# Design review: a minibinder against a Desulfovibrionaceae glycosyl transferase

The binder covered a surface near the N-terminus of a group 2 family glycosyl transferase from Desulfovibrionaceae, made up of an exposed strand, neighboring helices and nearby loops. The starting design, 78 residues long, laid its third strand along the target's strand and set its second helix beside it.

Target sequence: MNQPFLSVVIATFNVAEVLRECLHSLASQTFRDFEVVIQDGASTDGTLAVAQEAAGRLPRLSLASVADSGIYDAWNRALPRVTGDWVLFLGSDDTLAGPDVLAQCARRLADLPPQVLYACGDALEVYPDGSSRAVTCTAEGATRRMADHIPFCHSSLWHRACLFEARHFDATLRIAADYDLICRTWPHDGVGHTLGITVTHMGVGGVSSSPAHRLRTQWELVRVAARHGHGAFSRRRLVPLCKAVGLWVLCRLAGRRASVMLDRLRVMRGLPPCWTTADPARVGGRDSARGDA

Starting binder: MDDKDLRYIVDFSNGGRKEFDSAEDLVLYLRNFAKESDSSDPQLEKTFLQILNADKDPPAFIFIIGGLTVTVKIEKKE

Co-folded model of the target and the binder:
């Protein structure tokens, strides 16, 4: 059988500018027993042409293009075409960290017992100013951390494909459906695997810092916390939600300049900006470019 | 209703082009092409099933058979 060992799923929508580098990082992999599954949201820029151009350099590619309602809808539409044993959801603006990454992942994944449903890798977040931040993820203690936030960088998280035989992402969530899925499926004994390698370099964009996006993020975290018994009305959930509501109201009354001014005051006091940047509370940034655009 | 008012176009990276009046004829052709190219695999079959079940909205499918990039487009006739 020519069934691949690994599947890399990529959702695309008007990402021609960044997709070429993403697909190049896949095409240059020394390990070749993988497939690429692209779900495009009916892009009107050159996204399809970029994918077609890269297709001959990939060991296997399947792309379908149809209008969708966001990244998780796109991932759900891609899942029926997945044939690998392990699935990675790679952002269209992400790259694999180097040419041997899939080989290293495959070696570590191959001997995992069937009850291990998740294997987490590390990531490097790359910001627009050229700075970067290492994100280290471990399976140990993930059950405890899951009450607070997604415990992994999702772009570096391998999912055993059997997770999706009867399950899909909740596409009514625009931001936290990945966290929701992990909460639904994480084994009660907390067994996962730590890869100990950097899998992805993640591009971190500014769209995720909008007041509307921050409000949606906190609302979705409350919804997920309520669904899974993680203290939806705790201080941990309500304080960030109230802050996001306050920022949203302020920006509706005074415009985007209010968030810039607040971050200027924070920087002047020696604090990192938090009103105009990506949500710093999330590990591994999960923003869908479709969700807030 | 998708009652035969669609056409199905296959473009190959080597310049070949074929048109069909139904998804069934297109998929049968591509299954035979994959078999003759010794390139059959589960991803292709799953992709073919999606083509067979496509609504009138999907503008394209792109995949690989026998080292060739294949593009399928679904368009309204005329």
């Amino acid at each position: 059988m020519n069934q691949p060992f690994l599947s890399v799923v990529i959702a695309t929508f008007n990402v021609a500018e960044v997709l070429r580098e993403c697909l190049h990082s896949l095409a240059s992999q020394t390990f070749r027993d993988f497939e690429v599954v692209i779900q495009d949201g009916a892009s009107t820029d050159g996204t399809l042409a970029v994918a077609q151009e890269a297709a001959g350099r990939l060991p296997r590619l399947s792309l379908a293009s149809v209008a969708d309602s966001g990244i998780y809808d796109a991932w759900n539409r891609a899942l029926p075409r997945v044939t690998g044993d392990w699935v990675l959801f790679l952002g269209s603006d992400d790259t694999l960290a180097g040419p041997d990454v899939l080989a290293q992942c495959a070696r570590r994944l191959a001997d995992l017992p069937p009850q291990v449903l998740y294997a987490c890798g590390d990531a490097l977040e790359v910001y627009p100013d050229g700075s970067s931040r290492a994100v280290t993820c471990t399976a140990e203690g993930a059950t405890r951390r899951m009450a607070d936030h997604i415990p992994f960088c999702h772009s570096s998280l391998w999912h055993r494909a059997c997770l999706f035989e009867a399950r899909h992402f909740d596409a009514t969530l625009r931001i936290a459906a990945d966290y929701d899925l992990i909460c639904r499926t994480w084994p009660h004994d907390g067994v996962g695997h730590t890869l100990g390698i950097t899998v992805t370099h993640m591009g971190v964009g500014g769209v995720s810092s909008s007041p509307a996006h921050r409000l949606r993020t906190q609302w979705e975290l409350v919804r997920v916390a309520a669904r899974h018994g993680h203290g939806a009305f705790s201080r941990r959930r309500l304080v960030p939600l109230c802050k996001a509501v306050g920022l949203w109201v302020l920006c509706r009354l005074a415009g985007r300049r209010a968030s810039v001014m607040l971050d200027r005051l924070r920087v002047m006091r020696g604090l990192p900006p938090c009103w105009t940047t990506a949500d710093p509370a999330r590990v591994g940034g999960r923003d869908s470019a479709r969700g807030d655009a | 209703m998708d009652d035969k008012d669609l056409r199905y176009i296959v473009d190959f990276s080597n310049g070949g082009r074929k048109e069909f009046d139904s998804a069934e004829d297109l998929v049968l052709y591509l299954r035979n092409f994959a078999k003759e190219s010794d390139s059959s695999d589960p991803q292709l079959e799953k992709t073919f099933l999606q083509i067979l079940n496509a609504d009138k909205d999907p503008p394209a499918f792109i995949f690989i058979i026998g080292g060739l990039t294949v593009t399928v487009k679904i368009e309204k006739k005329e």

Every structure and binding outcome here came from computation, not experiment. All mutations were in the binder, and each round was made from and compared with the best design so far.

## Round 1: position 57

Aspartate 57, in a loop grazing the target's Val66, was mutated to glutamate. Once this was introduced, the predicted interaction strengthened, and the mutation was kept. Glutamate also only grazed Val66, so the contacts did not explain the gain.

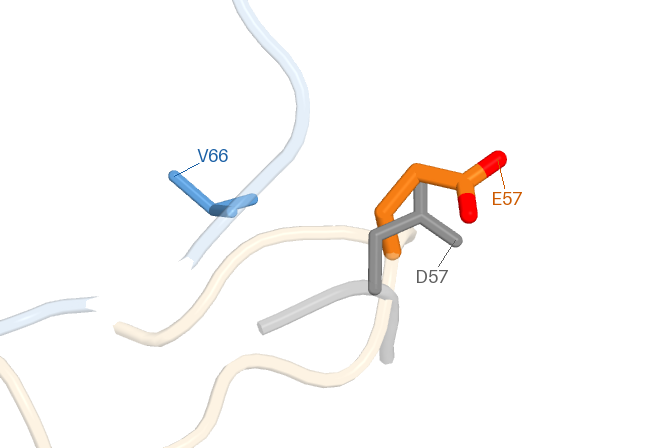
Aspartate 57 to glutamate beside target Val66, with the old side chain gray, the new one orange and target residues blue. The close-ups each come from a single predicted structure, whose polar contacts are dashed; the text goes by what most predictions agree on, which may be fewer bonds.

## Round 2: position 43

Glutamine 43, in the second helix, was mutated to asparagine. The glutamine had packed against the target's Glu35 and Ser62 and hydrogen-bonded to Glu35 and the backbone of Val36 and Leu61. The predicted effect on binding was strongly unfavorable. No reliable pose emerged, possibly because an amide one carbon shorter could not reach all those partners.

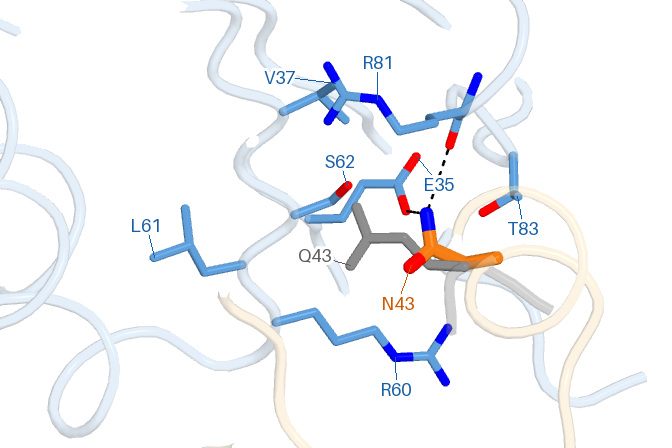
Glutamine 43 to asparagine, near target Glu35, Leu61 and Ser62.

## Round 3: position 61

Phenylalanine 61, which rested on the target's Ala64 from the third strand, was mutated to serine. According to the model, this likely diminished binding greatly. The variant could not be placed with confidence. A small polar residue probably left the paired strands without their hydrophobic cover.

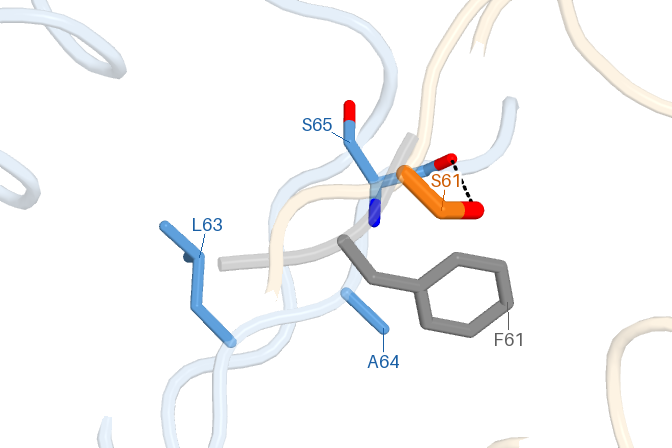
Phenylalanine 61 to serine, with target Leu63, Ala64 and Ser65.

## Round 4: position 63

Here phenylalanine 63 to proline was examined, at a third-strand position that only brushed the target's Leu61 and Ser62. Predicted binding was sharply diminished, and the pose became uncertain. Proline lacks a backbone NH and suits strands poorly, though losing the phenyl ring may also have mattered.

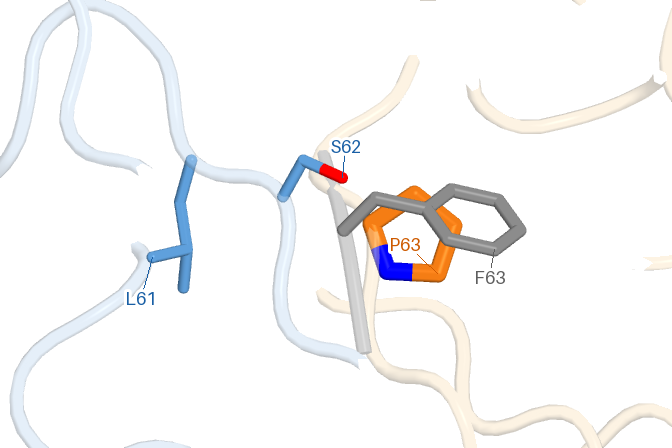
Phenylalanine 63 to proline, overlaid on the earlier design's pose, near target Leu61 and Ser62.

## Round 5: position 46

Lysine 46, packed against the target's Arg81 and Thr83 from the second helix, was mutated to isoleucine. Modelled engagement of the target persisted about unchanged, and lysine stayed. Isoleucine lay against the target's Pro80 and Arg81, while the binder's Gln43 gained contacts and Pro42 lost some. The positive charge appeared dispensable.

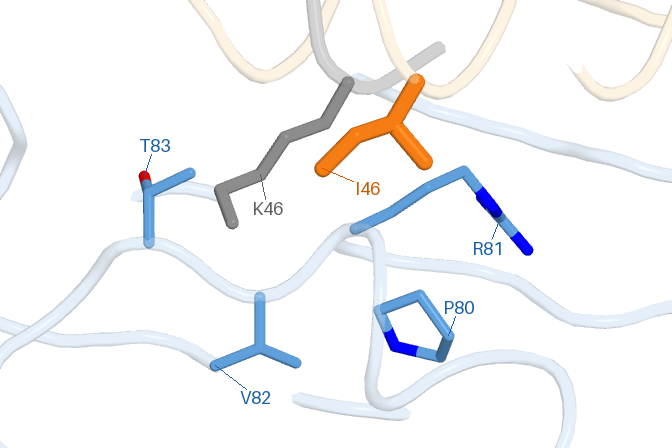
Lysine 46 to isoleucine, with target Pro80, Arg81 and Thr83.

## Round 6: position 50

Glutamine 50, also in the second helix, was mutated to tyrosine. It had packed on the target's Arg81 and hydrogen-bonded to that residue and the Arg77 backbone. With tyrosine in place, the computed interaction strengthened, and the mutation was carried forward.

Tyrosine gave up the bond to Arg81 but retained the one to Arg77, and packed against the target's Ala64, Pro80 and Arg81. The gain plausibly came from covering more nonpolar surface while keeping a polar anchor.

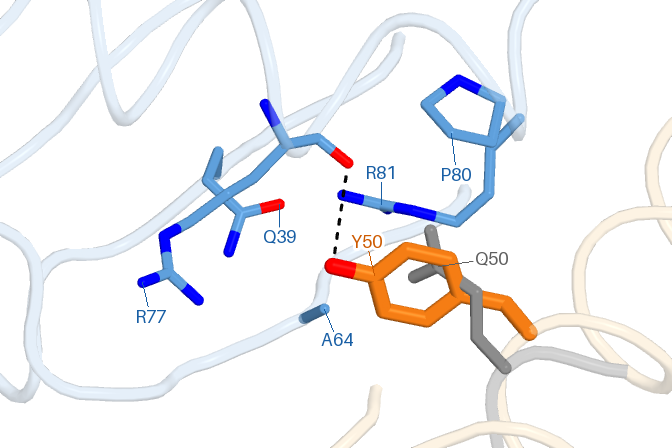
Glutamine 50 to tyrosine, among target Ala64, Arg77, Pro80 and Arg81.

## Round 7: positions 50, 60 and 62

This round combined tyrosine 50 to aspartate, alanine 60 to valine and isoleucine 62 to alanine. Tyr50 had held the contacts just described. Ala60 and Ile62 had formed backbone hydrogen bonds with the target's Ser65 and Leu63, respectively, and Ile62 had packed on its Gln52 and Leu63.

The computed effect was highly unfavorable, leaving no dependable pose. Removing two large packing side chains was a plausible cause, but no single mutation could be blamed.

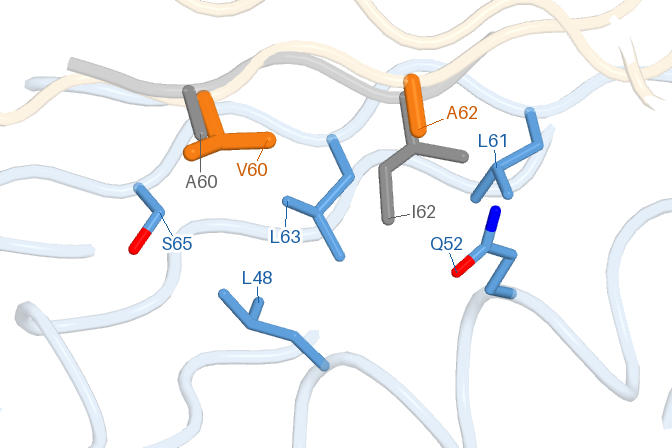
Isoleucine 62 to alanine and alanine 60 to valine, overlaid on the earlier design's pose, near target Gln52, Leu63 and Ser65.

## Round 8: position 43

Glutamine 43 to asparagine was tried again, now alongside Tyr50. The glutamine still contacted the target's Glu35, Val36, Leu61 and Ser62. The model indicated that binding likely fell steeply, and glutamine was retained.

This time a pose formed, in which asparagine kept only the hydrogen bond to Glu35. The binder's Pro42 and Tyr50 also lost some packing. This supported the inference that the position needed glutamine's reach.

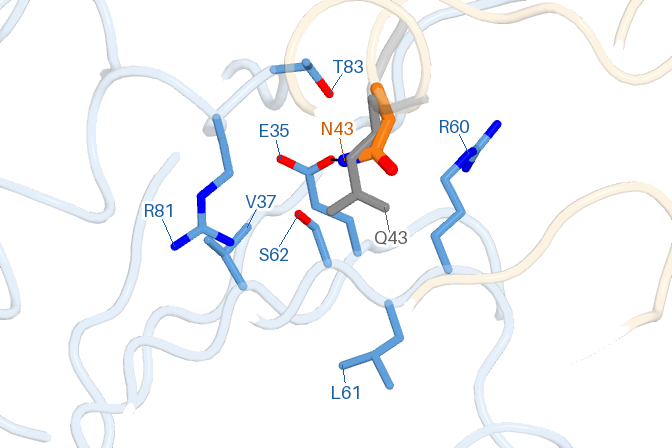
Glutamine 43 to asparagine, with target Glu35, Arg60, Leu61 and Ser62.

## Round 9: position 63

Phenylalanine 63 to tyrosine was examined next, again where the binder lightly touched the target's Leu61 and Ser62. Expected binding was greatly diminished, with no trustworthy pose. Such slight contacts could not explain why both proline and tyrosine fared badly. Phe63 may have supported the binder's own core, where even a hydroxyl could be costly.

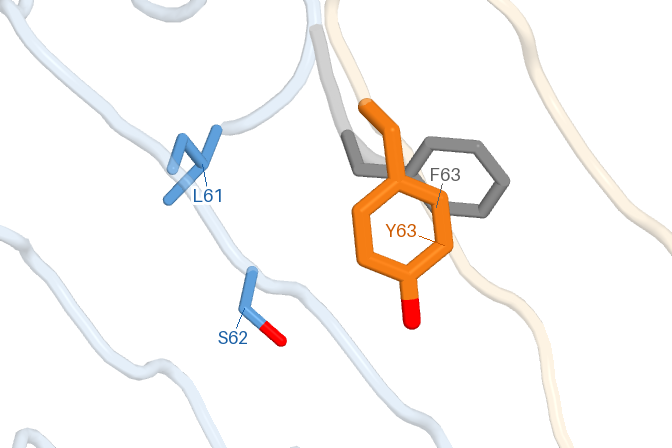
Phenylalanine 63 to tyrosine, near target Leu61 and Ser62.

## Round 10: position 46

Lysine 46, lying against the target's Arg81 and Thr83, was mutated to arginine. Predicted engagement stayed much the same, so the mutation was not kept. Arginine preserved that packing and hydrogen-bonded to the target's Val82 backbone. As with isoleucine, some side-chain packing seemed sufficient.

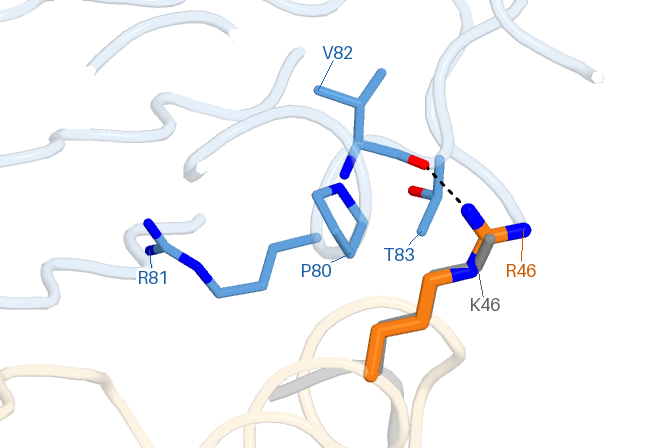
Lysine 46 to arginine, with target Arg81, Val82 and Thr83.

## Round 11: positions 40, 42 and 50

The mutations were serine 40 to aspartate, proline 42 to tyrosine and tyrosine 50 to histidine. On the target, Ser40 had made a backbone hydrogen bond with Met1, Pro42 had packed on Asn2, Gln3 and Thr83, and Tyr50 had contacted Ala64, Arg77, Pro80 and Arg81.

Once all three were introduced, the modelled interaction weakened drastically, and no convincing pose remained. Histidine may have been too short to replace tyrosine, but the three effects could not be separated.

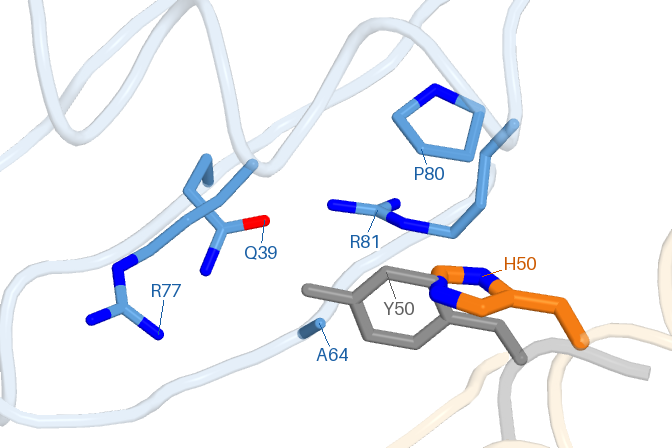
Tyrosine 50 to histidine, with target Ala64, Arg77, Pro80 and Arg81.

## Round 12: position 50

Tyrosine 50 to phenylalanine removed just the hydroxyl from the residue that packed on the target's Ala64, Pro80 and Arg81 and bonded to its Arg77 backbone. The predicted effect was severely unfavorable.

The binder adopted a different pose, with Phe50 against the target's Gly246. Both glutamine and tyrosine could donate a hydrogen bond to Arg77, which suggested that a ring alone could not hold this site.

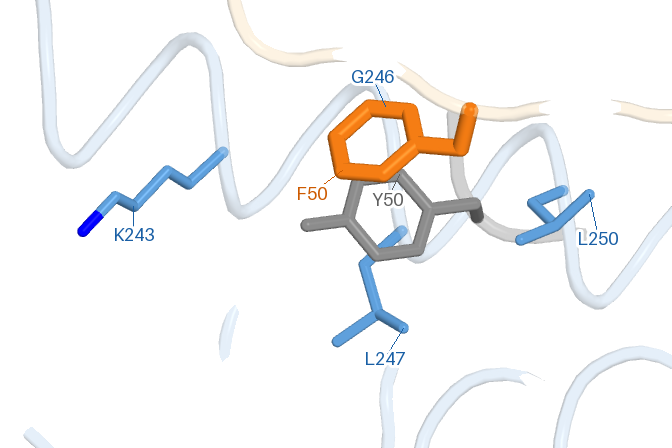
Tyrosine 50 to phenylalanine, with the earlier binder overlaid on the variant's pose, near target Lys243, Gly246 and Leu247.

## Round 13: position 42

Proline 42, in the second helix against the target's Asn2, Gln3 and Thr83, was mutated to aspartate. By the model's account, this likely had little effect on binding, and proline remained. Aspartate touched the same three residues. The binder's Ser40 and Asp41 lost contact with target Met1, and Tyr50 with target Pro80, apparently at little cost.

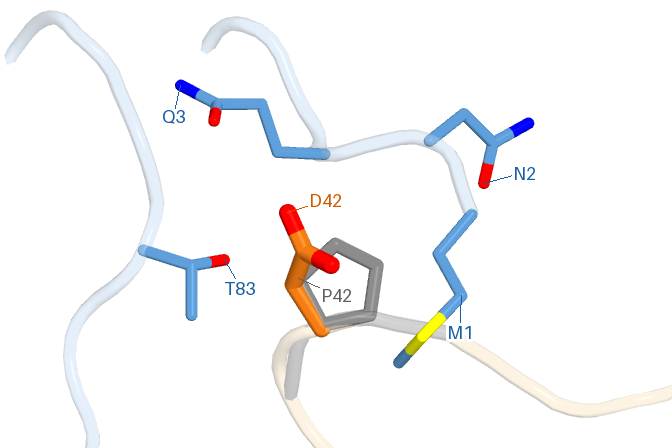
Proline 42 to aspartate, with target Met1, Asn2, Gln3 and Thr83.

## Round 14: position 42

Here proline 42 to threonine was examined, facing the same target residues. Computed binding was essentially unaffected, and the mutation was dropped. Threonine hydrogen-bonded to the target's Asn2 backbone and packed on Gln3 and Thr83, while contact with Met1 passed from the binder's Ser40 and Asp41 to Glu45. The target's N-terminus seemed to accept several arrangements.

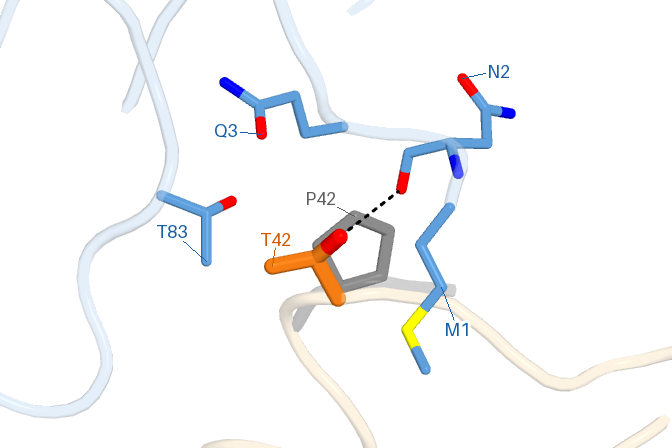
Proline 42 to threonine, with target Met1, Asn2, Gln3 and Thr83.

## Round 15: positions 59, 64 and 69

This round joined proline 59 to alanine and isoleucine 64 to lysine, in the third strand, with threonine 69 to isoleucine in the fourth. On the target, Pro59 had skimmed Ser65 and Val66, Ile64 had packed on Ala55, Arg60 and Leu61, and Thr69 on Ala55. Predicted engagement intensified, and all three were kept.

Lys64 hydrogen-bonded to the backbone of the target's Ala55 and Leu58, Ile69 packed on Ala55, and Ala59 only skimmed Ser65. The binder's Tyr50 and Glu57 gained packing on target Arg77 and Val66, respectively. Lysine suits the exposed carbonyls at a helix end, and isoleucine suits alanine's methyl group, but no mutation's contribution was isolated.

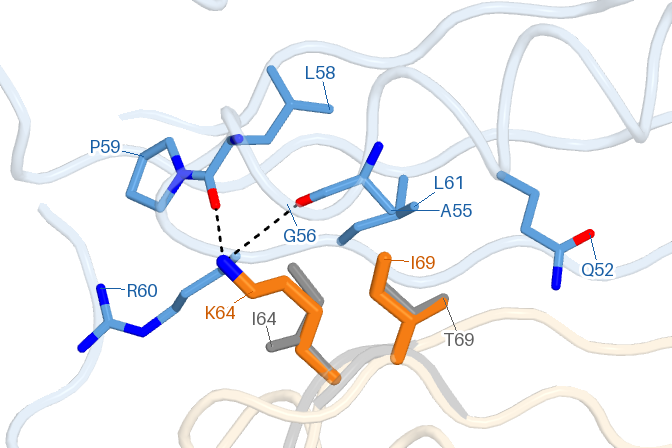
Isoleucine 64 to lysine and threonine 69 to isoleucine, near target Ala55, Leu58 and Arg60.

## Round 16: positions 18, 60 and 75

The mutations were lysine 18 to arginine, alanine 60 to threonine and glutamate 75 to isoleucine. Only Ala60 had steadily contacted the target, through its backbone bond with Ser65. With these introduced, the predicted interaction persisted largely unaltered, and none was kept.

Thr60 retained that bond and added packing on target Leu48, while Ile62 lost contact with target Gln52, perhaps an even trade. Arg18 and Ile75 made no lasting contact.

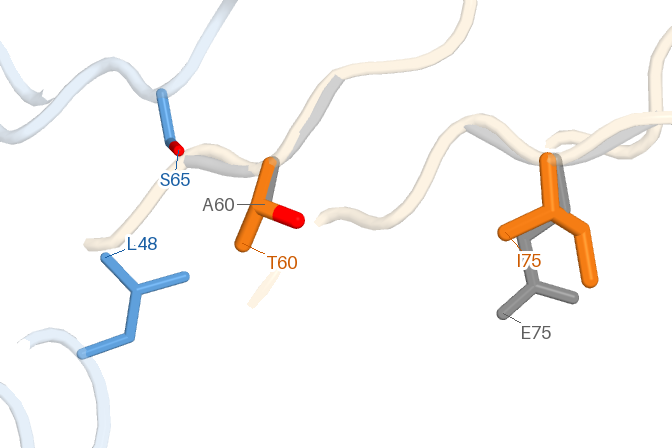
Alanine 60 to threonine and glutamate 75 to isoleucine, with target Leu48 and Ser65.

## The best design

The round 15 design was best overall, carrying Tyr50, Glu57, Ala59, Lys64 and Ile69. It was predicted to bind far better than the start, with a confidently modelled interface.

Final binder: MDDKDLRYIVDFSNGGRKEFDSAEDLVLYLRNFAKESDSSDPQLEKTFLYILNADKEPAAFIFKIGGLIVTVKIEKKE

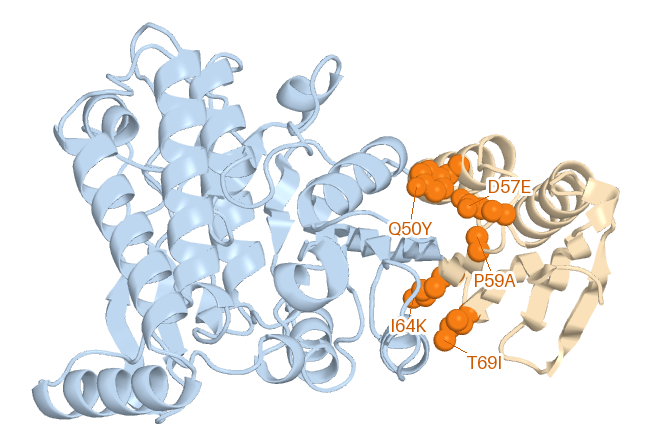
The final complex, with the target pale blue, the binder pale orange and the side chains that differ from the start as orange spheres.

## What this target wants

The predictions favored a binder strand paired, through positions 60 and 62, with the target's Ser65 and Leu63, with Phe61 covering target Ala64. On the binder's helix, they favored glutamine at 43, long enough to bridge the target's Glu35, Val36 and Leu61, and tyrosine at 50, combining ring packing with a bond to the target's Arg77 backbone. Glu57 helped for unclear reasons, and Ala59, Lys64 and Ile69 were favored as a group.

Binder positions 42 and 46 tolerated the single substitutions tried, without predicted gain. The predictions argued against shortening Gln43, removing the Tyr50 hydroxyl, replacing Phe61 with a small polar residue, or exchanging Phe63 for proline or tyrosine, however little it touched the target.